Substitutions in a nanobody against an Arthrobacter VOC family protein

The target is a VOC family protein from Arthrobacter, possibly a single domain of it: MPAAPDRFPAGSPCWADLTSSDPARAREFYAGLLGWDTVDLGRASGHYLHFRHNGDVVAGMMQNSPETTFPDFWTVYLASDDAGATAGSAAAAGGQVLLDPARALDQGTVAVLGDPTGAAIGVWQPDTLRGFARIDETRAPVWYELMTNNYPAALEFYRNVFGWETAVLSDTSEFRYSTLQSNGRPVAGVMDAAEGLPEDIPSHWEIYFGHADIDAAAEQAEQLGGSVLSVPEDSDYGRMVQLADPTGAAFWLMAAPEA

The starting nanobody, numbered sequentially along the chain rather than by an antibody scheme: QVQLQESGGGLVQAGGSLRLSCAASGTIYRNDLMGWYRQAPGKERELVAGIWISGSTKYADSVKGRFTISRDNAKNTVYLQMNSLKPEDTAVYYCAVRRRPHFGVKKPYVYWGQGTQVTVSS

Predicted structure:
């Protein structure tokens, strides 16, 4: 019933994809856990895949390079009206351009940036692919969160480059957290993770997908060859768990929000 | 639901060594930090050393180079080797497991051991 907007506001999360060392194994895993099927976009795309829920696109997937030493990961993309201008602003704001703006067939223009805290973030300038076709429900994307080792520097970057308007959710000595506000609603989070992450784990974005039964999903993920990274637990916004797929790409499940 | 069973501690001369151990029952997750905090009289409890399942470690500045934390993942047990002990290291040492905070869980839950006294005489 909830559908994604026809156009995501600039700066808002609008897409996500998995970089996987074993896409065939990942297809089986996400099909079993989330009921997703796949469409292969063909050779011209490098066999980029769309994950779909009930025929609606919810994420993408691509092959991790066999030469890489980087683990498999999910990438979050923020909407932009002009990927070139966004990339230029990122460079001027102390970030890096990790992938120069490039055309992705007829779907849109993609770039990848490094924020000044070291987190990679995608930029999506839509053409025929507007972004997620389904959000904020079971088996679809529901939240996006930056884990940063430098909270003030991260907030400054996303404000300057993506025009974020933010609200402070928590500002205690144990927990600093801000949200990106879009039309009066929180749509993404930034967490101060300087104390919570090991020093050898860089700042990074994490993605949450909806699921109706968190405890059953955690058991099923293990049966499908994945692993459970955090205790399944209740939160202010529902029950949650962090999982890894069979090749180690981490993601969260969260009980779908109630209206 | 984690229970912590710790051992070690005691009285030692300055410059001496002690080894603490702590075994956890229940599940320790990859995101959890397991290790030791300490509390001297009249002071706040502070992190001394912690280790993740990955082997990544974290140390207070005051103990770097003198203390070494290690873990045996098969036994869910961590060890703190404390060398070159100083009178300033005198405190109750608590084994702990700290969950990682995340969206909707503002204050990370911490499971505590009973504490063991370490006393370093001059």
């Amino acid at each position: 019933m909830p559908a994604a907007p026809d156009r995501f506001p600039a700066g808002s999360p609008c897409w996500a994809d998995l970089t996987s060392s074993d896409p065939a194994r990942a297809r089986e895993f996400y099909a079993g856990l989330l009921g997703w099927d796949t469409v292969d976009l063909g050779r011209a795309s490098g066999h980029y895949l769309h994950f779909r829920h009930n025929g609606d696109v919810v994420a993408g997937m691509m092959q991790n390079s066999p030469e890489t030493t980087f683990p498999d990961f999910w990438t979050v993309y923020l909407a932009s009206d002009d990927a070139g201008a966004t990339a230029g602003s990122a460079a001027a704001a102390g970030g890096q351009v990790l992938l120069d703006p490039a055309r992705a067939l007829d779907q849109g223009t993609v770039a990848v940036l490094g924020d000044p805290t070291g987190a990679a973030i995608g930029v999506w300038q839509p053409d025929t692919l507007r972004g997620f076709a389904r959000i904020d429900e079971t088996r679809a994307p529901v939240w996006y969160e930056l884990m940063t080792n430098n909270y003030p520097a991260a907030l400054e970057f996303y404000r300057n480059v993506f025009g974020w308007e933010t609200a402070v959710l928590s500002d205690t000595s144990e927990f600093r957290y801000s949200t990106l506000q879009s039309n009066g609603r929180p749509v993404a989070g930034v967490m101060d993770a300087a104390e919570g992450l090991p020093e050898d784990i860089p700042s990074h974005w994490e993605i949450y997908f909806g699921h109706a039964d968190i405890d059953a999903a955690a058991e099923q993920a293990e049966q499908l060859g994945g692993s459970v990274l955090s205790v399944p637990e209740d939160s202010d916004y529902g029950r949650m768990v962090q999982l890894a797929d069979p090749t180690g790409a981490a993601f969260w499940l969260m009980a779908a929000p109630e209206a | 639901q984690v229970q912590l069973q710790e051992s070690g501690g005691g009285l030692v001369q300055a410059g001496g060594s002690l080894r603490l151990s702590c075994a956890a029952s229940g599940t320790i997750y990859r995101n959890d930090l397991m290790g030791w905090y300490r509390q001297a009289p009249g002071k706040e409890r502070e992190l001394v050393a912690g280790i993740w399942i990955s082997g990544s470690t974290k140390y207070a500045d005051s103990v770097k180079g003198r203390f070494t934390i290690s873990r045996d993942n098969a036994k869910n047990t961590v060890y703190l080797q404390m060398n070159s002990l100083k009178p300033e290291d005198t405190a109750v040492y608590y084994c702990a497991v700290r969950r990682r905070p995340h969206f909707g869980v503002k204050k990370p839950y911490v499971y505590w051991g009973q504490g063991t006294q370490v006393t370093v005489s001059s």

Every structure and every change in binding here is a computational prediction, and none has been confirmed by measurement.

1. We begin in CDR1 with Tyr29→Phe. The tyrosine lies along the target's stretch from Val228 to Pro232. Predicted binding by this variant trails that of the starting design, so we keep tyrosine. Phenylalanine still touches the target's Leu229, Ser230 and Val231, but misses both ends of the stretch, and the binder's Arg30 and Asn31 lose their backbone hydrogen bonds to Leu229. Only a hydroxyl has gone, yet it seems to help seat the whole loop.

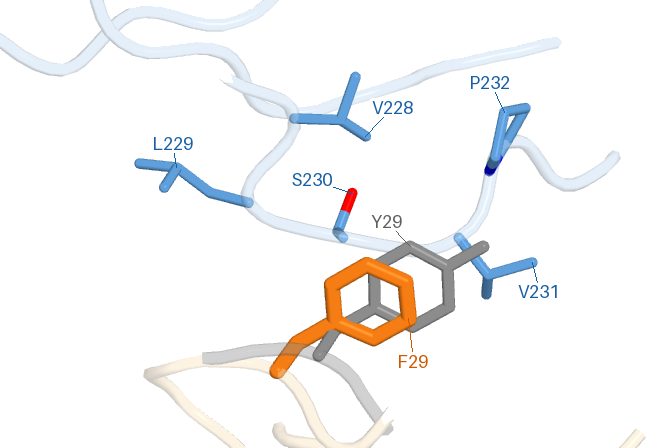
Tyr29→Phe beside target residues Val228 to Pro232, with the old side chain in gray, the new one in orange and the target's residues in blue. These views use one predicted model apiece and draw its polar contacts as dashes; the discussion ignores those that don't recur across predictions.

2. Now take Tyr29→Pro + Arg100→Tyr. We have just met Tyr29; Arg100, in CDR3, rests on the target's Met147 and forms a salt bridge with Glu206. In silico, the pair should lower affinity, and we drop it. Proline reaches only the target's Val231, and CDR1 again loses its backbone bonds to Leu229. Tyr100 contacts the target's Met147 and Trp252 and hydrogen-bonds to Glu206, but has no charge to offer. Either the loosened CDR1 or the missing salt bridge could be responsible.

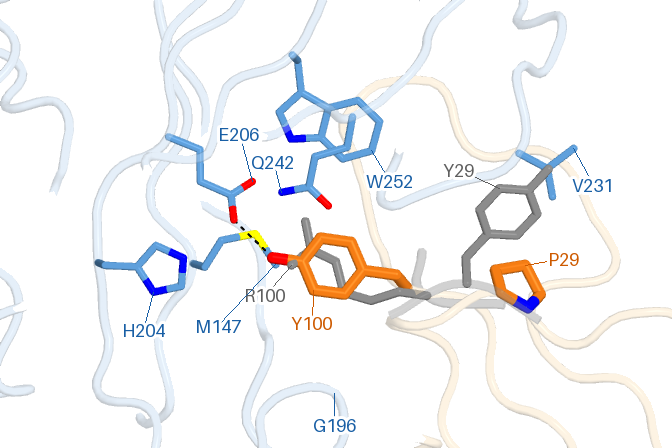
Tyr29→Pro + Arg100→Tyr, with target residues including Val231, Met147, Glu206 and Trp252.

3. We stay in CDR3 for Phe103→Tyr + Val105→Pro. Phe103 sits in a pocket lined by the target's Trp143, Tyr177, Tyr237, Met240 and Met254, with its backbone bonded to Glu145. Val105 leans on the target's Glu233 and Ser235. When we examine predicted binding, the result is rough parity with the starting design, which stays in place. Tyr103 now touches the target's Leu169 and Tyr237, having left most of the pocket, and Pro105 only grazes the valine's former partners. The contacts do not explain why so much rearrangement costs so little.

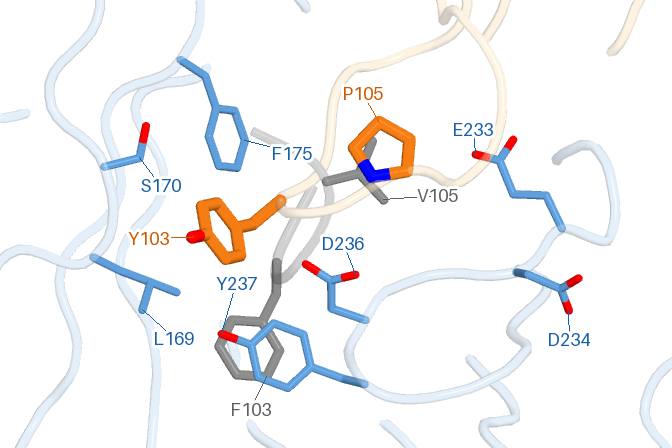
Phe103→Tyr + Val105→Pro, with the old binder laid onto the new pose near target residues including Leu169, Glu233 and Tyr237.

4. Between those positions lies our next substitution, Gly104→Ser. The glycine makes a backbone-to-backbone hydrogen bond with the target's Asp236. Carrying serine, the binder is impaired in predicted binding, so glycine stays. Serine hydrogen-bonds to the target's Ser235 and touches Tyr237, but the Asp236 bond disappears. Glycine can adopt backbone angles that other residues find difficult, and this turn probably needs that freedom.

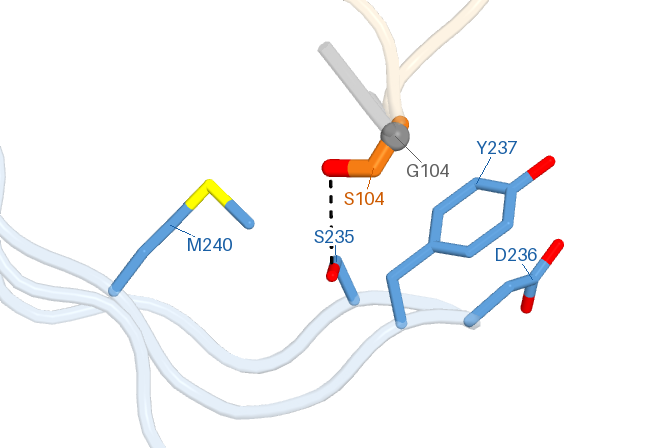
Gly104→Ser beside the target's Ser235, Asp236, Tyr237 and Met240.

5. Next comes Trp52→Leu + Phe103→Tyr. Trp52, in CDR2, covers the target's Leu197 and Pro198, while Phe103 fills the pocket we just saw. The computed effect on target engagement is an improvement, and this becomes the best design so far. Leu52 keeps the Pro198 contact, and this time Tyr103 stays in the pocket, still bonded to the target's Glu145. The binder's Lys58 gives up a salt bridge with the target's Glu195 and gains a bond to the Ala194 backbone, while Asn31 loses its backbone bond to Leu229. The smaller leucine may let CDR2 settle more comfortably, but we cannot divide the credit between the substitutions.

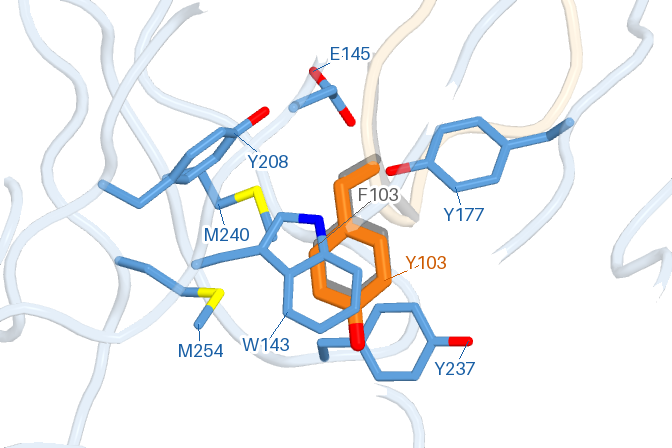
Phe103→Tyr among target residues including Trp143, Glu145, Tyr177, Tyr237 and Met254.

6. On that new background we try Arg98→Lys + Pro101→Phe. Here Arg98 forms a salt bridge with the target's Glu195, and Pro101 nestles against Phe175 and Met191. Modelled binding falls far behind that of the best design so far, and we discard the pair. The variant cannot be placed reliably on the target, so we have no new contacts to read. Replacing a rigid proline with a large ring might distort CDR3, and lysine might not reproduce arginine's reach.

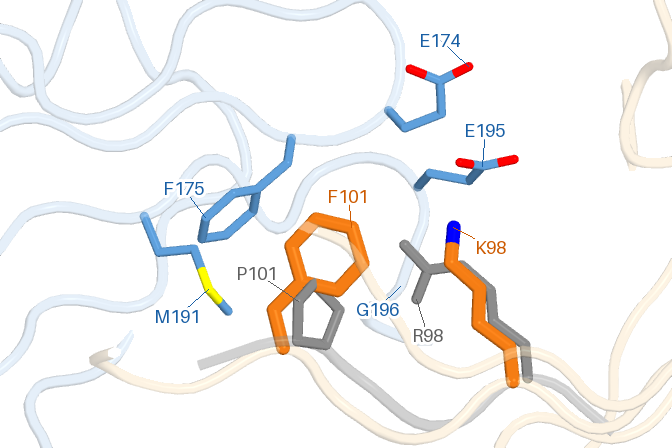
Arg98→Lys + Pro101→Phe, with target residues including Phe175, Met191 and Glu195.

7. Consider Arg98→Glu + Lys106→Phe. Arg98 pairs with the target's Glu195, while Lys106 touches Phe175 and pairs with Asp236. In silico, these substitutions should lower affinity sharply, and neither is kept. Again, no trustworthy bound arrangement emerges. Removing both positive charges and putting an acid near the target's Glu195 is a plausible cause. Still, the previous variant kept the charge at 98 and also fared badly, and neither isolates that position.

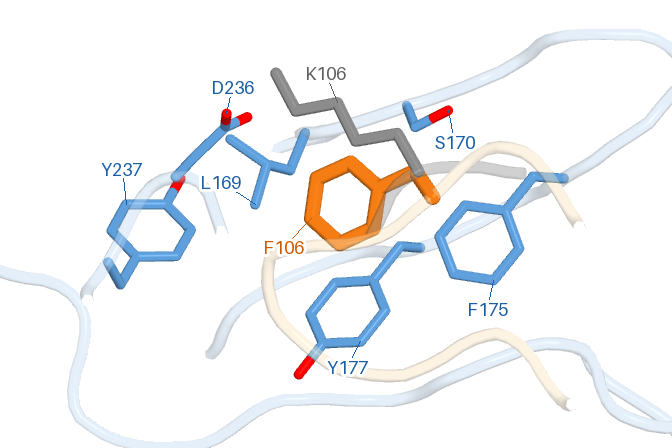
Arg98→Glu + Lys106→Phe, seen at position 106 near target residues including Phe175, Tyr177 and Asp236.

8. We move toward the end of CDR3 for Tyr109→Lys. This tyrosine has no lasting contact with the target. Looking at predicted binding, we find a gain over the best design so far, and we carry Lys109 forward. The lysine makes no steady contact either. What changes lies elsewhere: the binder's Tyr29 picks up the target's Pro232, and Asn31 recovers its backbone bond to Leu229, while some packing by Ser56, Lys58 and Val105 is lost. Extra positive charge may suit this acidic target, or the loop may shift, but direct contacts give no explanation.

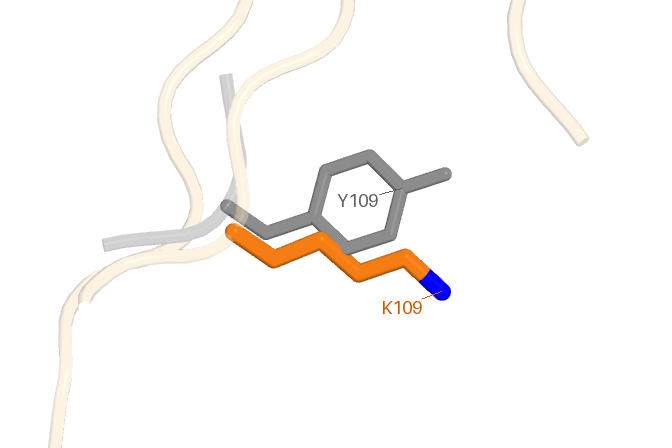
Tyr109→Lys, with no target residue close enough to be drawn.

9. Back in CDR2, we have Lys58→His + Tyr59→Arg. Lys58 bonds to the backbone of the target's Ala194 and lies against Glu195, and Tyr59 uses its own backbone to bond to Glu199. With this pair, the binder is expected to bind less well than the best design so far, so we leave it behind. Arg59 preserves the Glu199 bond, but His58 trades the lysine's contacts for a bond to the target's Leu197 backbone. A shorter, mostly neutral side chain probably suits this acidic loop less well, though Arg59 may contribute too.

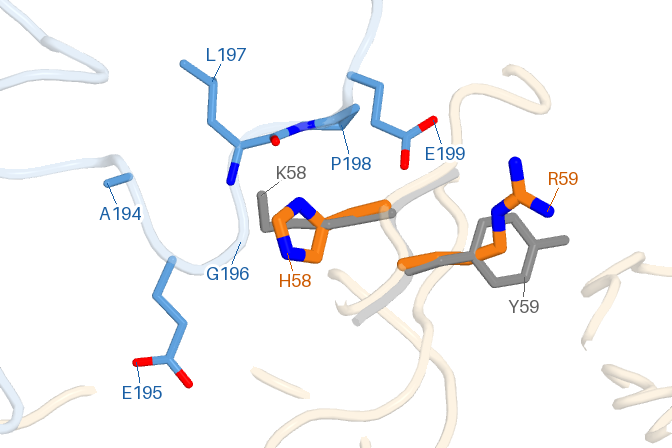
Lys58→His + Tyr59→Arg along the target's loop from Ala194 to Glu199.

10. Now to Arg30→Phe + Ser56→Trp. Arg30 touches the target's Leu229 and bonds to it backbone to backbone. Ser56 sits against the target's Pro198 and hydrogen-bonds to Asp200. Predicted engagement is greatly reduced, and the best design so far stands. Phe30 keeps what arginine had. Trp56 spreads over the target's Pro198, Asp200 and Ile201, but the Asp200 hydrogen bond goes, as does the bond from the binder's Tyr59 to Glu199. That suggests crowding at 56, although we have not changed it alone.

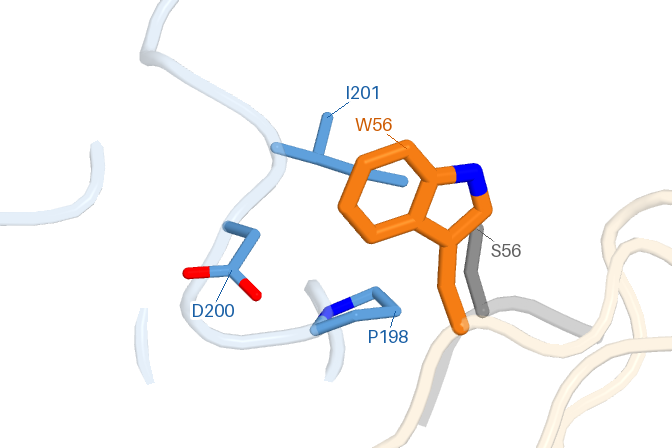
Arg30→Phe + Ser56→Trp, seen at position 56 beside the target's Pro198, Asp200 and Ile201.

11. Here is Arg30→Asn + Tyr103→Trp. Arg30 holds the target's Leu229 as before, and Tyr103 occupies the pocket, which in this design includes Tyr208. Computed binding resembles that of the best design so far, so we keep Arg30 and Tyr103. Asn30 retains the Leu229 contacts, as we might expect where the bond comes from the backbone. Trp103 extends to the target's Leu169 and Thr179 and adds a backbone bond to Tyr208, but loses Met254. The pocket appears to accept a larger ring without an evident reward.

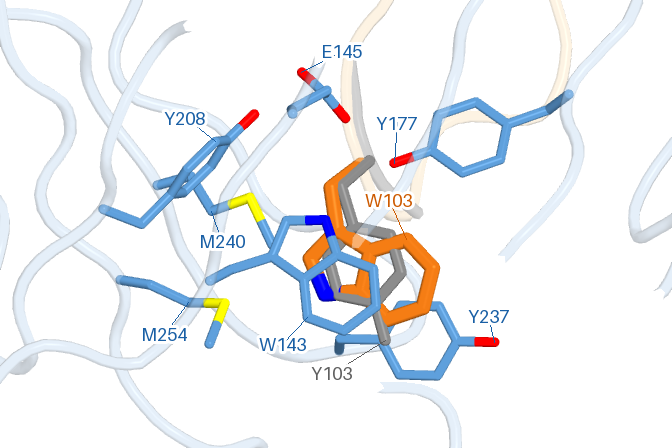
Arg30→Asn + Tyr103→Trp, seen at position 103 among target residues including Trp143, Tyr177, Tyr208 and Met254.

12. We now take Arg100→Tyr by itself. In the best design so far, this arginine simply rests on the target's Met147. In silico, the substitution should weaken affinity greatly, and we reject it. The tyrosine turns toward the target's Met191 and Gly196, bonding to the Gly196 backbone, and the binder's Asn31 loses hold of Leu229. Tyrosine here has now accompanied a predicted loss in two different orientations. I would infer that this site, near the target's Glu206, prefers a flexible, positive side chain.

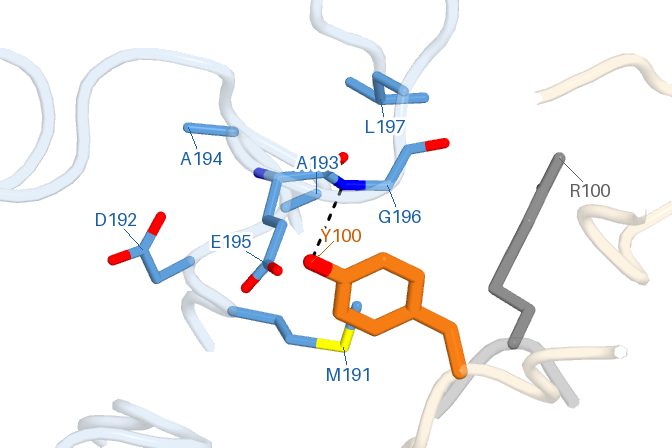
Arg100→Tyr beside the target's stretch from Met191 to Leu197.

13. Let us look at Leu52→Tyr + Ser56→Tyr. Both existing residues touch the target's Pro198, and the serine also bonds to Asp200. On predicted binding, the result is a large loss relative to the best design so far, so neither is retained. Both rings contact Pro198, and Tyr52 bonds to the target's Gly196 backbone. But the Asp200 hydrogen bond is gone, the binder's Thr57 and Tyr59 lose their backbone bonds to Glu199, and Lys58 shifts from Ala194 to Glu195. As with Trp56, added bulk seems to displace the CDR2 backbone from its partner loop.

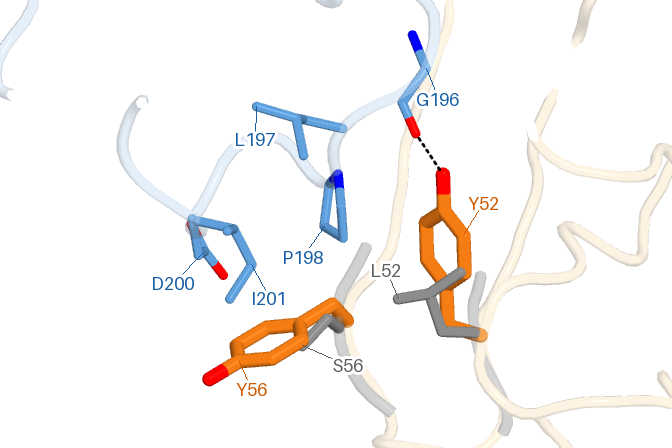
Leu52→Tyr + Ser56→Tyr, with target residues including Gly196, Pro198, Asp200 and Ile201.

14. We turn to Asn31→Ser + Arg100→Lys. Asn31 packs against the target's Leu229, bonds to its backbone and hydrogen-bonds to Gln242, while Arg100 rests on Met147. Carrying this pair, the binder is improved in predicted binding over the best design so far, and we keep both. Ser31 holds the backbone bond and adds another hydrogen bond to the Leu229 backbone. Lys100 forms a salt bridge with the target's Glu206, takes over the bond to Gln242 and lies against Trp252. The smaller serine may leave room for lysine to reach these partners, so the two could be working together.

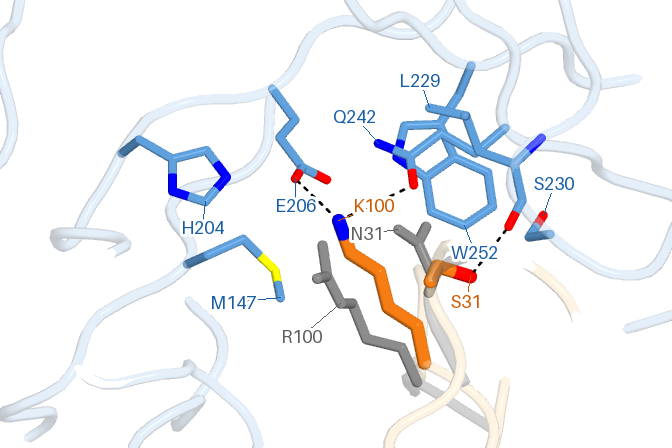
Asn31→Ser + Arg100→Lys, with target residues including Glu206, Leu229, Gln242 and Trp252.

That brings us to the best design overall, which carries Asn31→Ser + Trp52→Leu + Arg100→Lys + Phe103→Tyr + Tyr109→Lys. It is predicted to bind far better than the starting design, with a confidently modelled interface.

Its sequence is: QVQLQESGGGLVQAGGSLRLSCAASGTIYRSDLMGWYRQAPGKERELVAGILISGSTKYADSVKGRFTISRDNAKNTVYLQMNSLKPEDTAVYYCAVRRKPHYGVKKPKVYWGQGTQVTVSS

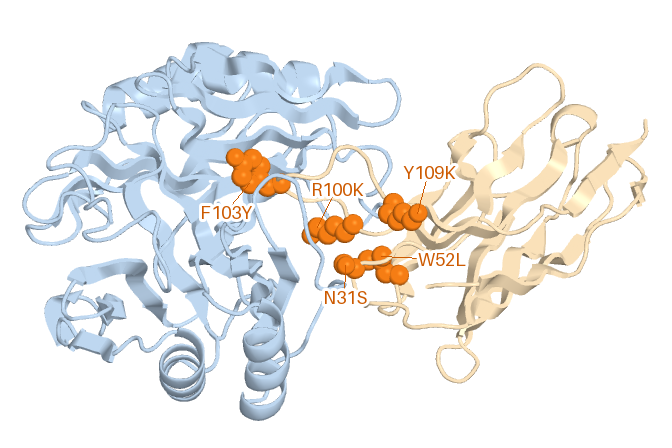
The whole final complex, with the target in pale blue, the binder in pale orange and the side chains that differ from the start as orange spheres.

So what does this target want from a binder? In CDR1, the predictions favor tyrosine at 29 along the target's Val228 to Pro232, with the backbone at 30 and 31 bonded to Leu229. The side chain at 30 looks adaptable, and serine fits at 31. In CDR2, they favor leucine at 52 and a small, polar serine at 56 around the target's Pro198 and Asp200, lysine at 58, and backbone bonds from 57 and 59 to Glu199.

In CDR3, they favor an aromatic ring at 103 in the pocket of the target's Trp143, Tyr177 and Tyr237, flanked by the binder's Pro101, His102 and Gly104. Around that core they favor positive charges facing the target's acids: Arg98 at Glu195, Lys100 at Glu206 and Lys106 at Asp236. Lysine at 109 is also preferred, without a direct contact.

The models argue against replacing Tyr29 with phenylalanine or proline, adding a side chain at 104, or putting tyrosine at 100. On evidence from paired substitutions only, they also disfavor large rings at 56 and disturbing 58, 98, 101 or 106. Across these variants, extra packing is seldom predicted to pay when it costs a backbone hydrogen bond or a well-placed charge.